Substitutions in a minibinder against a Chryseobacterium cyclic nucleotide-binding domain-containing protein

The target is a cyclic nucleotide-binding domain-containing protein from Chryseobacterium.

Target sequence: MVINEDILYSVGASIKTYAPSEVIFNEGDSPNYYYQIISGEVKLNNYNDEGKEVSEVLLKDGQSIGEASLFINKPYPHNAVVTKKSEIIRLPRKMFLDLLKYVLI

Starting binder sequence: GFKSEDDFRDAIDEQRKAQETPLPEVLEKILSLYPELSEEERAETKQMFKNYDEDRKIGEELSKAYKAAKNQ

Predicted complex (target, then binder):
Amino acid sequence: MVINEDILYSVGASIKTYAPSEVIFNEGDSPNYYYQIISGEVKLNNYNDEGKEVSEVLLKDGQSIGEASLFINKPYPHNAVVTKKSEIIRLPRKMFLDLLKYVLI
Amino acid sequence: GFKSEDDFRDAIDEQRKAQETPLPEVLEKILSLYPELSEEERAETKQMFKNYDEDRKIGEELSKAYKAAKNQ
């Protein structure tokens, strides 16, 4: 999912700069925001019972983060961690769903 | 921001068209990431995305009607 950044700002989205290793959300967290990468790199991962990293996916500029969980309001299935300095837009879940329902119609 | 109402409307029209491909891809991602969803939950999720696609098509028709009226 990729949404025009100016549309996102027009409905109340904000941007945040993340440092490397900063956590956006953890596995099991409630999906409270729509996230979209403006610039940078984000890793999706999990840790097993021994604390070893498993399941790694890299997301880059223009990609959304965790939108699957957001639509169905289910806990995030992985961690989202910034791997290099990133600028990420976020929009509260309700405003994102209202955007799809009322603004884009 | 947008410089004019026409620029905003054009961006909305472009975004609406762009949603056609991502919506079914997001549905498939949900069904893959949450295999434990019940039959009822899966049906509700499929209906949700069907509704988004139908709303998108309605928006396309409204945009065409608006533009046709404006050109008269």
């Amino acid at each position: 999912m990729v949404i025009n950044e100016d549309i996102l700002y027009s409905v109340g989205a904000s941007i945040k700069t993340y440092a490397p290793s900063e956590v956006i959300f953890n596995e099991g967290d409630s999906p409270n925001y729509y996230y979209q990468i403006i610039s940078g790199e984000v890793k999706l991962n999990n840790y097993n019972d021994e604390g070893k990293e498993v399941s790694e996916v890299l997301l880059k500029d223009g990609q959304s983060i965790g939108e699957a969980s957001l639509f169905i309001n289910k806990p995030y299935p992985h961690n989202a961690v910034v791997t290099k300095k990133s600028e990420i837009i976020r929009l509260p879940r309700k405003m994102f769903l209202d955007l799809l329902k009322y603004v884009l119609i | 921001g947008f410089k004019s109402e026409d620029d905003f409307r054009d961006a909305i029209d472009e975004q609406r068209k762009a949603q056609e491909t991502p919506l079914p891809e997001v549905l498939e991602k949900i069904l893959s990431l949450y295999p434990e969803l019940s039959e009822e939950e899966r049906a509700e999720t499929k209906q949700m995305f069907k509704n988004y696609d139908e709303d998108r098509k309605i928006g396309e028709e409204l945009s065409k009607a608006y533009k046709a009226a404006k050109n008269q």

Every structure and binding outcome here is a computed prediction, with no measurement behind it.

The first design carries P24K and L27Y in the binder's first helix, where neither original residue has a lasting contact with the target. Relative to the starting sequence, the pair is predicted to improve binding. The new side chains also stay clear of the target, but nearby binder L23 now meets target M1 and F71. The effect may be indirect, perhaps through helix geometry, and cannot be assigned to either substitution. Both are kept, and this design becomes the reference.

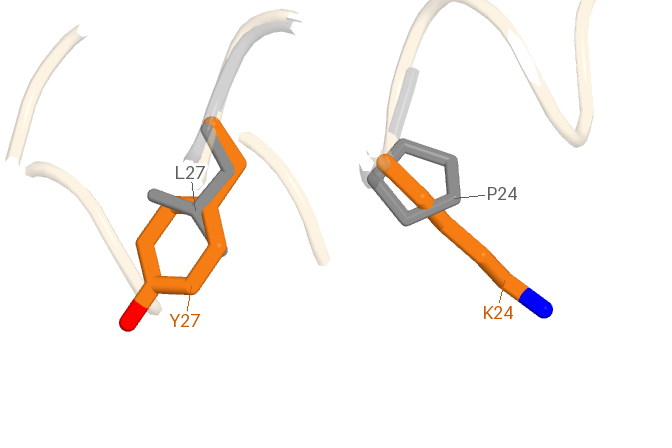
P24K and L27Y, with old side chains in gray and new ones in orange; target residues, blue in these close-ups, are too distant to appear here. Dashes in these pictures mark polar contacts in a single prediction; the text goes by what most predictions agree on, which may be fewer bonds.

The next design combines I30T and Y34D. Binder I30, in the first helix, rests against target A68 and I72. Binder Y34, in the following loop, hydrogen bonds to target S69 and the P75 backbone and lies against S69, I72, K74 and P77. The pair is computed to be highly unfavorable, and the binder cannot be placed reliably. Smaller, more polar side chains probably leave this largely nonpolar patch poorly covered.

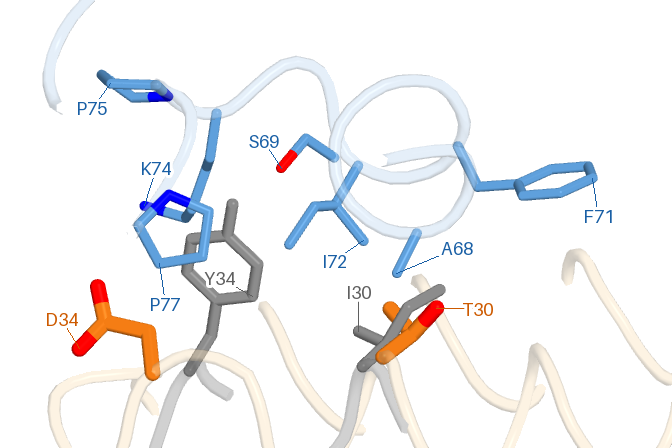
Y34D and I30T with target A68, S69, F71, I72, K74, P75 and P77.

I12Y and I30W put aromatic rings at two first-helix positions. In the reference, binder I12 touches target I7, V103 and L104, while I30 touches target A68 and I72. Affinity is expected to drop sharply, and no dependable binding arrangement emerges. One or both rings may be too bulky for the space that isoleucine fills.

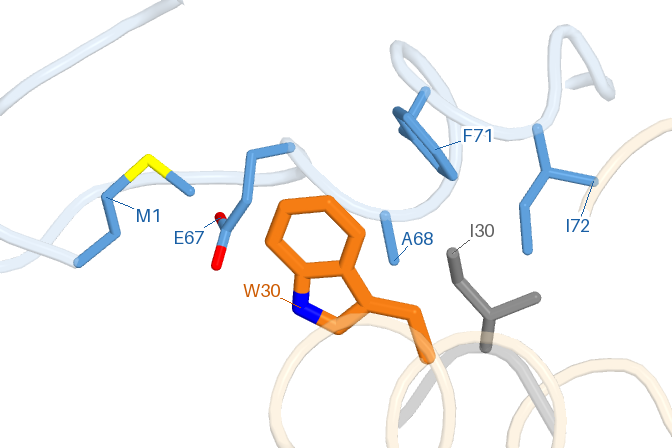
I30W with target M1, E67, A68, F71 and I72.

Y34S alone replaces the loop tyrosine that bonds to target S69 and P75 and leans on I72, K74 and P77. It is predicted to weaken binding greatly, leaving the binder's position uncertain. Serine retains a hydroxyl, but presumably lacks both the reach to make the same bonds and the ring to cover the surface between them.

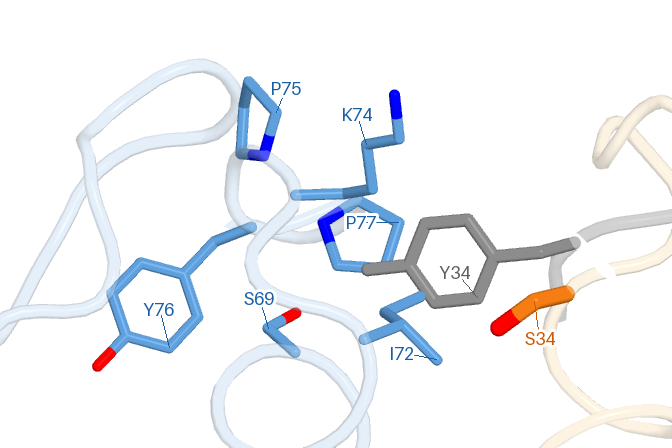
Y34S with target S69, I72, K74, P75, Y76 and P77.

Y34E changes the same tyrosine, together with D55E in the second helix, where the aspartate touches target I105. The modelled interface deteriorates severely, with no trustworthy placement of the binder. Glutamate might in principle pair with target K74, but it has no aromatic face. Losing the tyrosine could account for the result, as with serine, so the effect of D55E remains unknown.

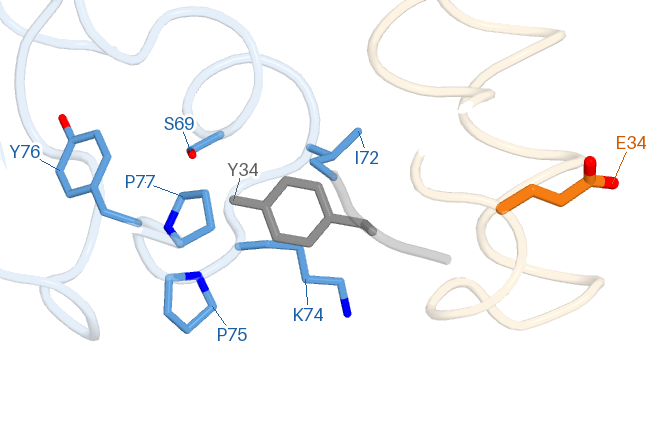
Y34E, overlaid on the reference pose, with target S69, I72, K74, P75, Y76 and P77.

T45W enlarges a second-helix residue that only grazes target I72. The substitution is computed to be strongly unfavorable. The tryptophan does reach target F71 and I72, and binder R16 gains a hydrogen bond to the target V103 backbone. However, binder L23 loses target M1 and F71, and binder Y34 loses target P77. The large ring seems to make its own contacts by shifting the binder away from others.

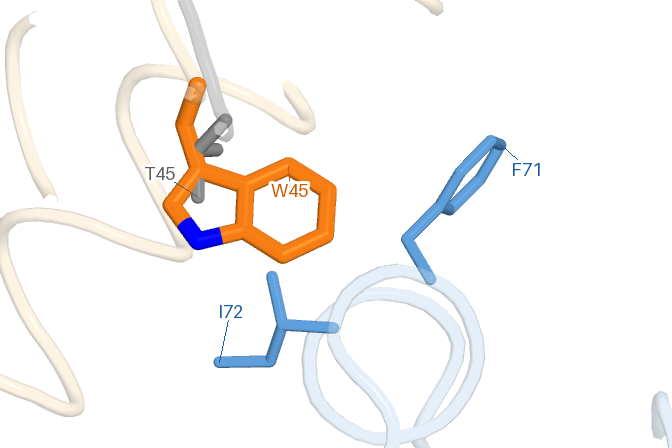
T45W with target F71 and I72.

P22Q replaces a first-helix proline that brushes target M1. Predicted binding is essentially unchanged. The glutamine touches target M1 and V2 and hydrogen bonds to the V2 backbone, and binder V26 also reaches M1. These additions bring no clear benefit, possibly because the end of the target chain is mobile, and the reference keeps proline.

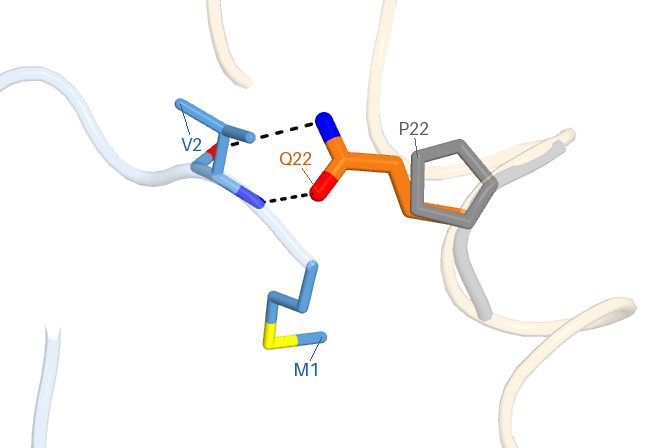
P22Q with target M1 and V2.

K29R alters a first-helix lysine that forms a salt bridge with target E67 and touches A68. The substitution is computed to be about neutral and is not carried forward. Arginine keeps the salt bridge but gives up the A68 contact, suggesting that either positive side chain can serve here.

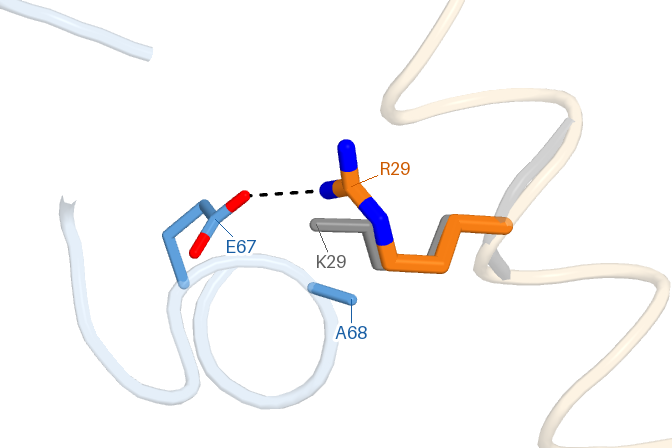
K29R with target E67 and A68.

I30R and D55S change the binder's contacts with target A68 and I72 and with target I105, respectively. Together they are predicted to impair binding severely, and the complex has no well-defined arrangement. Burying a charge against a nonpolar surface at position 30 is a plausible cause, although D55S may contribute.

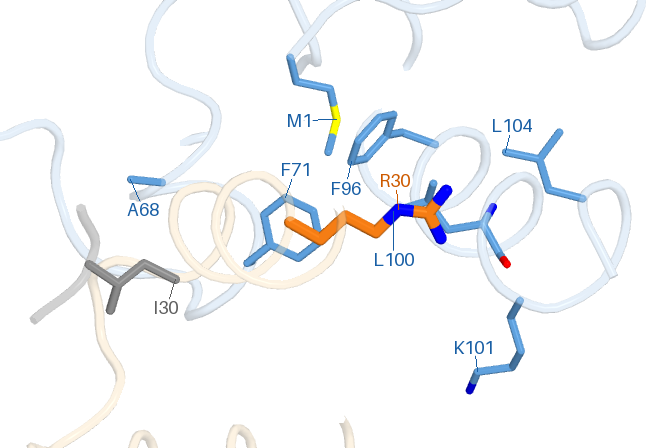
I30R, overlaid on the reference pose, with target M1, A68, F71, F96, L100, K101 and L104.

R16M replaces a first-helix arginine that hydrogen bonds to the backbone of target L104 and I105. It is expected to reduce affinity. Methionine lies against L104 but makes neither bond. The exposed backbone at this end of the target apparently gains more from a hydrogen bond donor than from added nonpolar contact. Arginine stays.

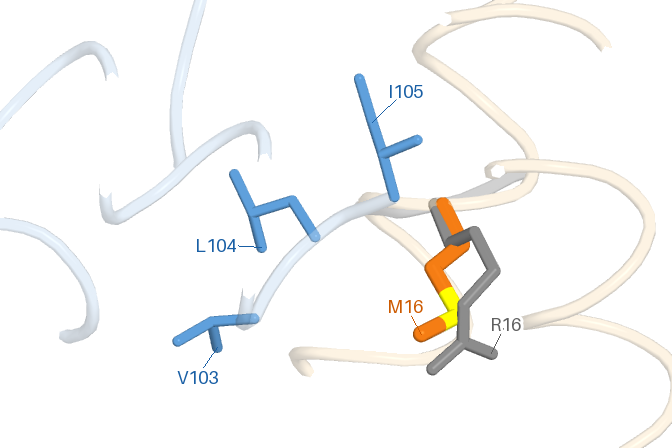
R16M with target V103, L104 and I105.

E41Q removes the charge from a second-helix glutamate that forms a salt bridge with target K74. The modelled interface is about as good as before. Glutamine makes only a glancing contact with K74, so the salt bridge seems to add little, as is common for ion pairs exposed to water. The reference is retained.

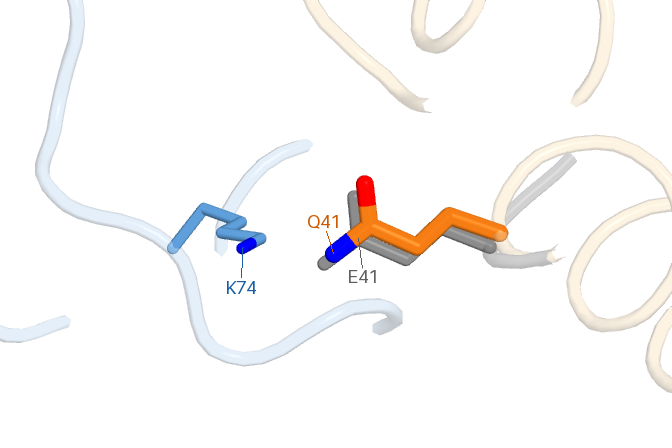
E41Q with target K74.

F8V and T45F shrink a side chain in the first helix and enlarge one in the second. Binder F8 lightly touches target S10 and V103, and T45 does the same with target I72. The combination is predicted to weaken binding greatly and yields no reliable complex. Phenylalanine at 45 may crowd the interface as tryptophan seems to, but the loss of the F8 ring could matter too.

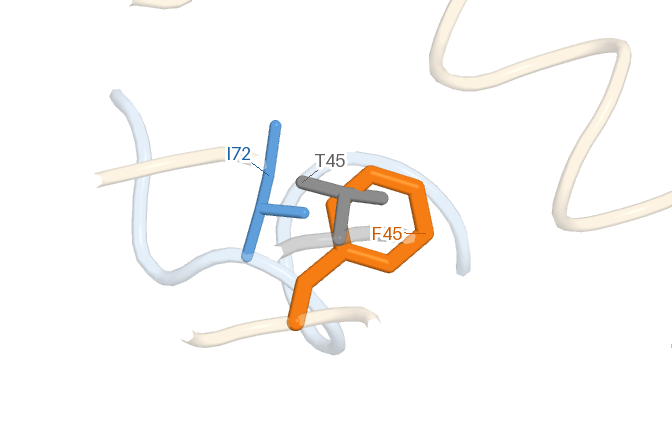
T45F with target I72.

E39P and D55A both fall in the second helix, where E39 has no persistent target contact and D55 touches target I105. Expected affinity falls steeply, and the binder's placement becomes uncertain. Proline could disturb the helix, or the D55 contact could be important; the contacts do not settle which.

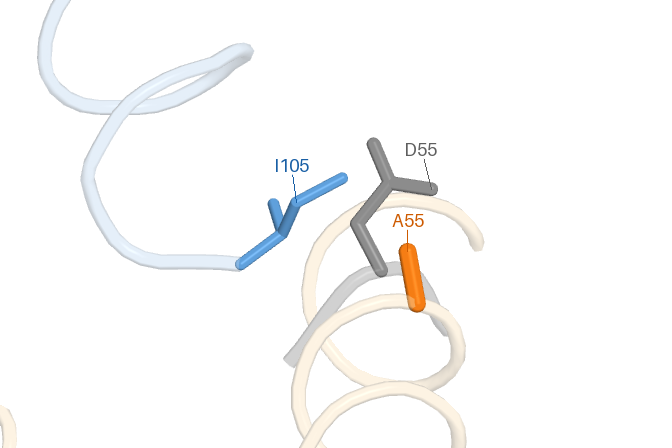
D55A, overlaid on the reference pose, with target I105.

Q15R and L23I come together in the first helix. Binder Q15 hydrogen bonds to the backbone of target V2 and N4 and touches I3, I7 and L104, while L23 touches target M1 and F71. The pair is computed to be very unfavorable. Arginine keeps V2 and I3 and reaches V103, but loses N4, I7 and L104, and the isoleucine has no stable contact. Elsewhere, binder V26 trades target E67 for M1, Y52 trades target L100 for L104, and I30 gains target F71. Glutamine's amide can both donate and accept hydrogen bonds, which arginine's side chain cannot, and isoleucine branches closer to the backbone than leucine. Either difference could spoil the fit.

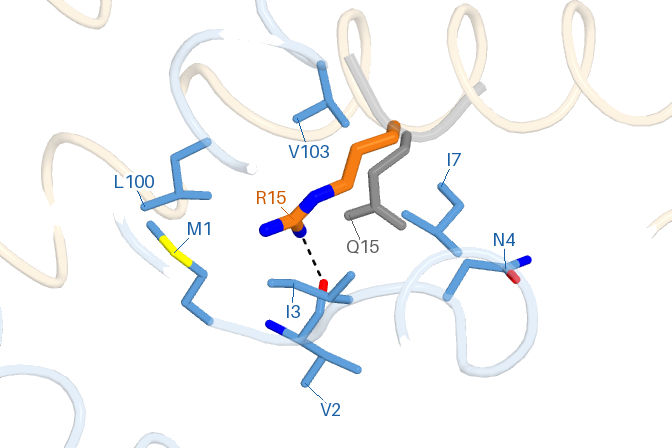
Q15R with target M1, V2, I3, N4, I7, L100 and V103.

I30R returns, this time with Y52K. Binder I30 sits against target A68 and I72, and Y52, in the second helix, against target F71 and L100. The modelled interface deteriorates drastically, and no credible binding mode remains. Both substitutions bring positive charge to hydrophobic surfaces, a likely penalty that cannot be divided between them.

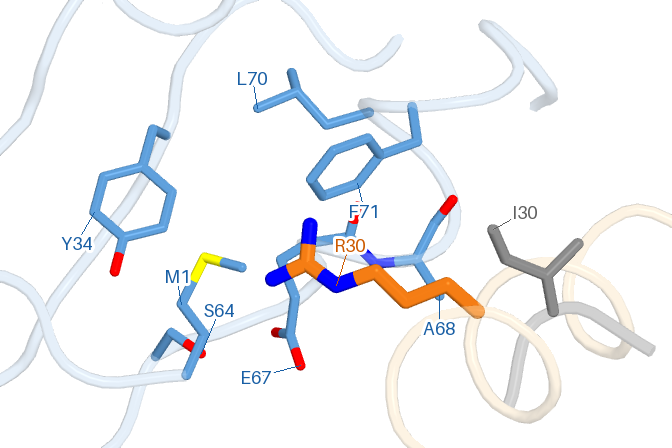
I30R, overlaid on the reference pose, with target M1, Y34, S64, E67, A68, L70 and F71.

Q19L changes a first-helix glutamine that touches target L104. It is predicted to strengthen binding. Leucine keeps L104 and adds target M1. Binder F8 and I12 gain target Y102 and Q15 gains target V103, while A11 loses target I7. A nonpolar side chain probably suits the space between a methionine and a leucine better than an amide does. Q19L joins P24K and L27Y in the new reference.

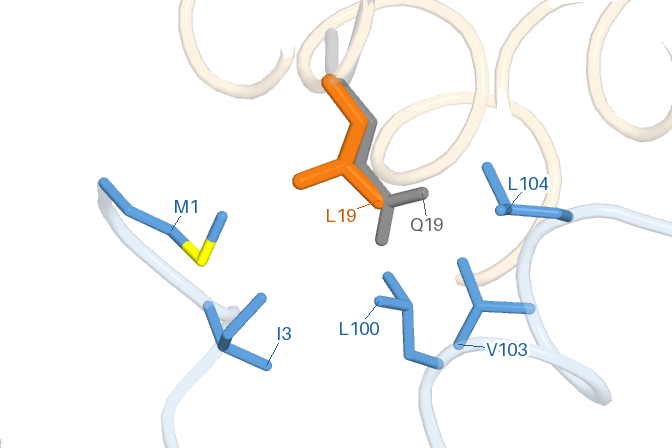
Q19L with target M1, I3, L100, V103 and L104.

L23K replaces the first-helix leucine that now touches target M1, F71 and L104. It is predicted to impair binding substantially. Lysine holds none of these contacts, and binder L19 loses target L104, although A11 regains target I7. The charge probably disrupts a hydrophobic cluster shared by positions 19 and 23, and the reference keeps leucine.

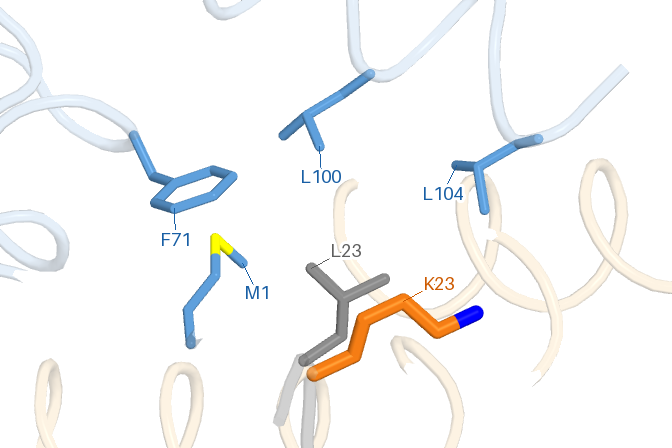
L23K with target M1, F71, L100 and L104.

The best design overall carries Q19L, P24K and L27Y. It has a confidently modelled interface and is predicted to bind much better than the starting sequence.

Final binder sequence: GFKSEDDFRDAIDEQRKALETPLKEVYEKILSLYPELSEEERAETKQMFKNYDEDRKIGEELSKAYKAAKNQ

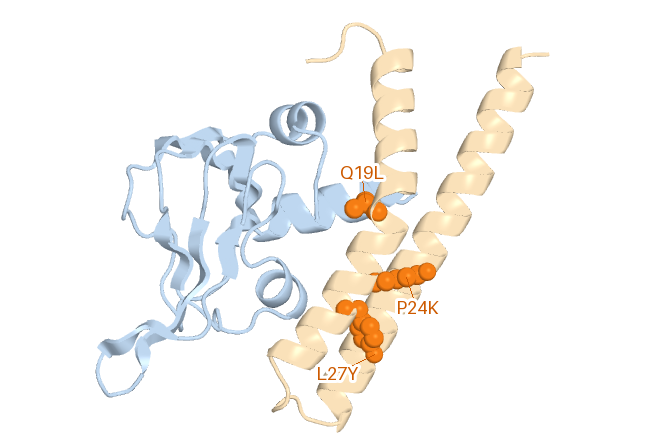
The final complex, with the target in pale blue, the binder in pale orange and the side chains that differ from the start as orange spheres.

The predictions favor a binder that covers the target's hydrophobic surface with closely fitting side chains. Leucines at binder positions 19 and 23 suit the patch formed by target M1, F71 and L104. Binder I12 and I30 cover target I7 and V103 and target A68 and I72, respectively, while M48, F49 and Y52 gather around target F71. Of these, I12, I30 and Y52 are changed only alongside other residues, and M48 and F49 are untested, so their individual importance is less certain.

Among the polar contacts, the predictions favor tyrosine at binder position 34, with its ring and hydrogen bonds near target S69 and P75, and arginine at 16 to bond with the backbone around target L104. Glutamine at 15 also appears well matched to the target V2 and N4 backbone. There is more freedom at binder positions 22, 29 and 41, where glutamine, arginine and glutamine, respectively, make little difference. The changes to avoid are charges in the hydrophobic patches, small or acidic replacements for Y34, and large rings at position 45, where added contact appears to come at the expense of the wider fit.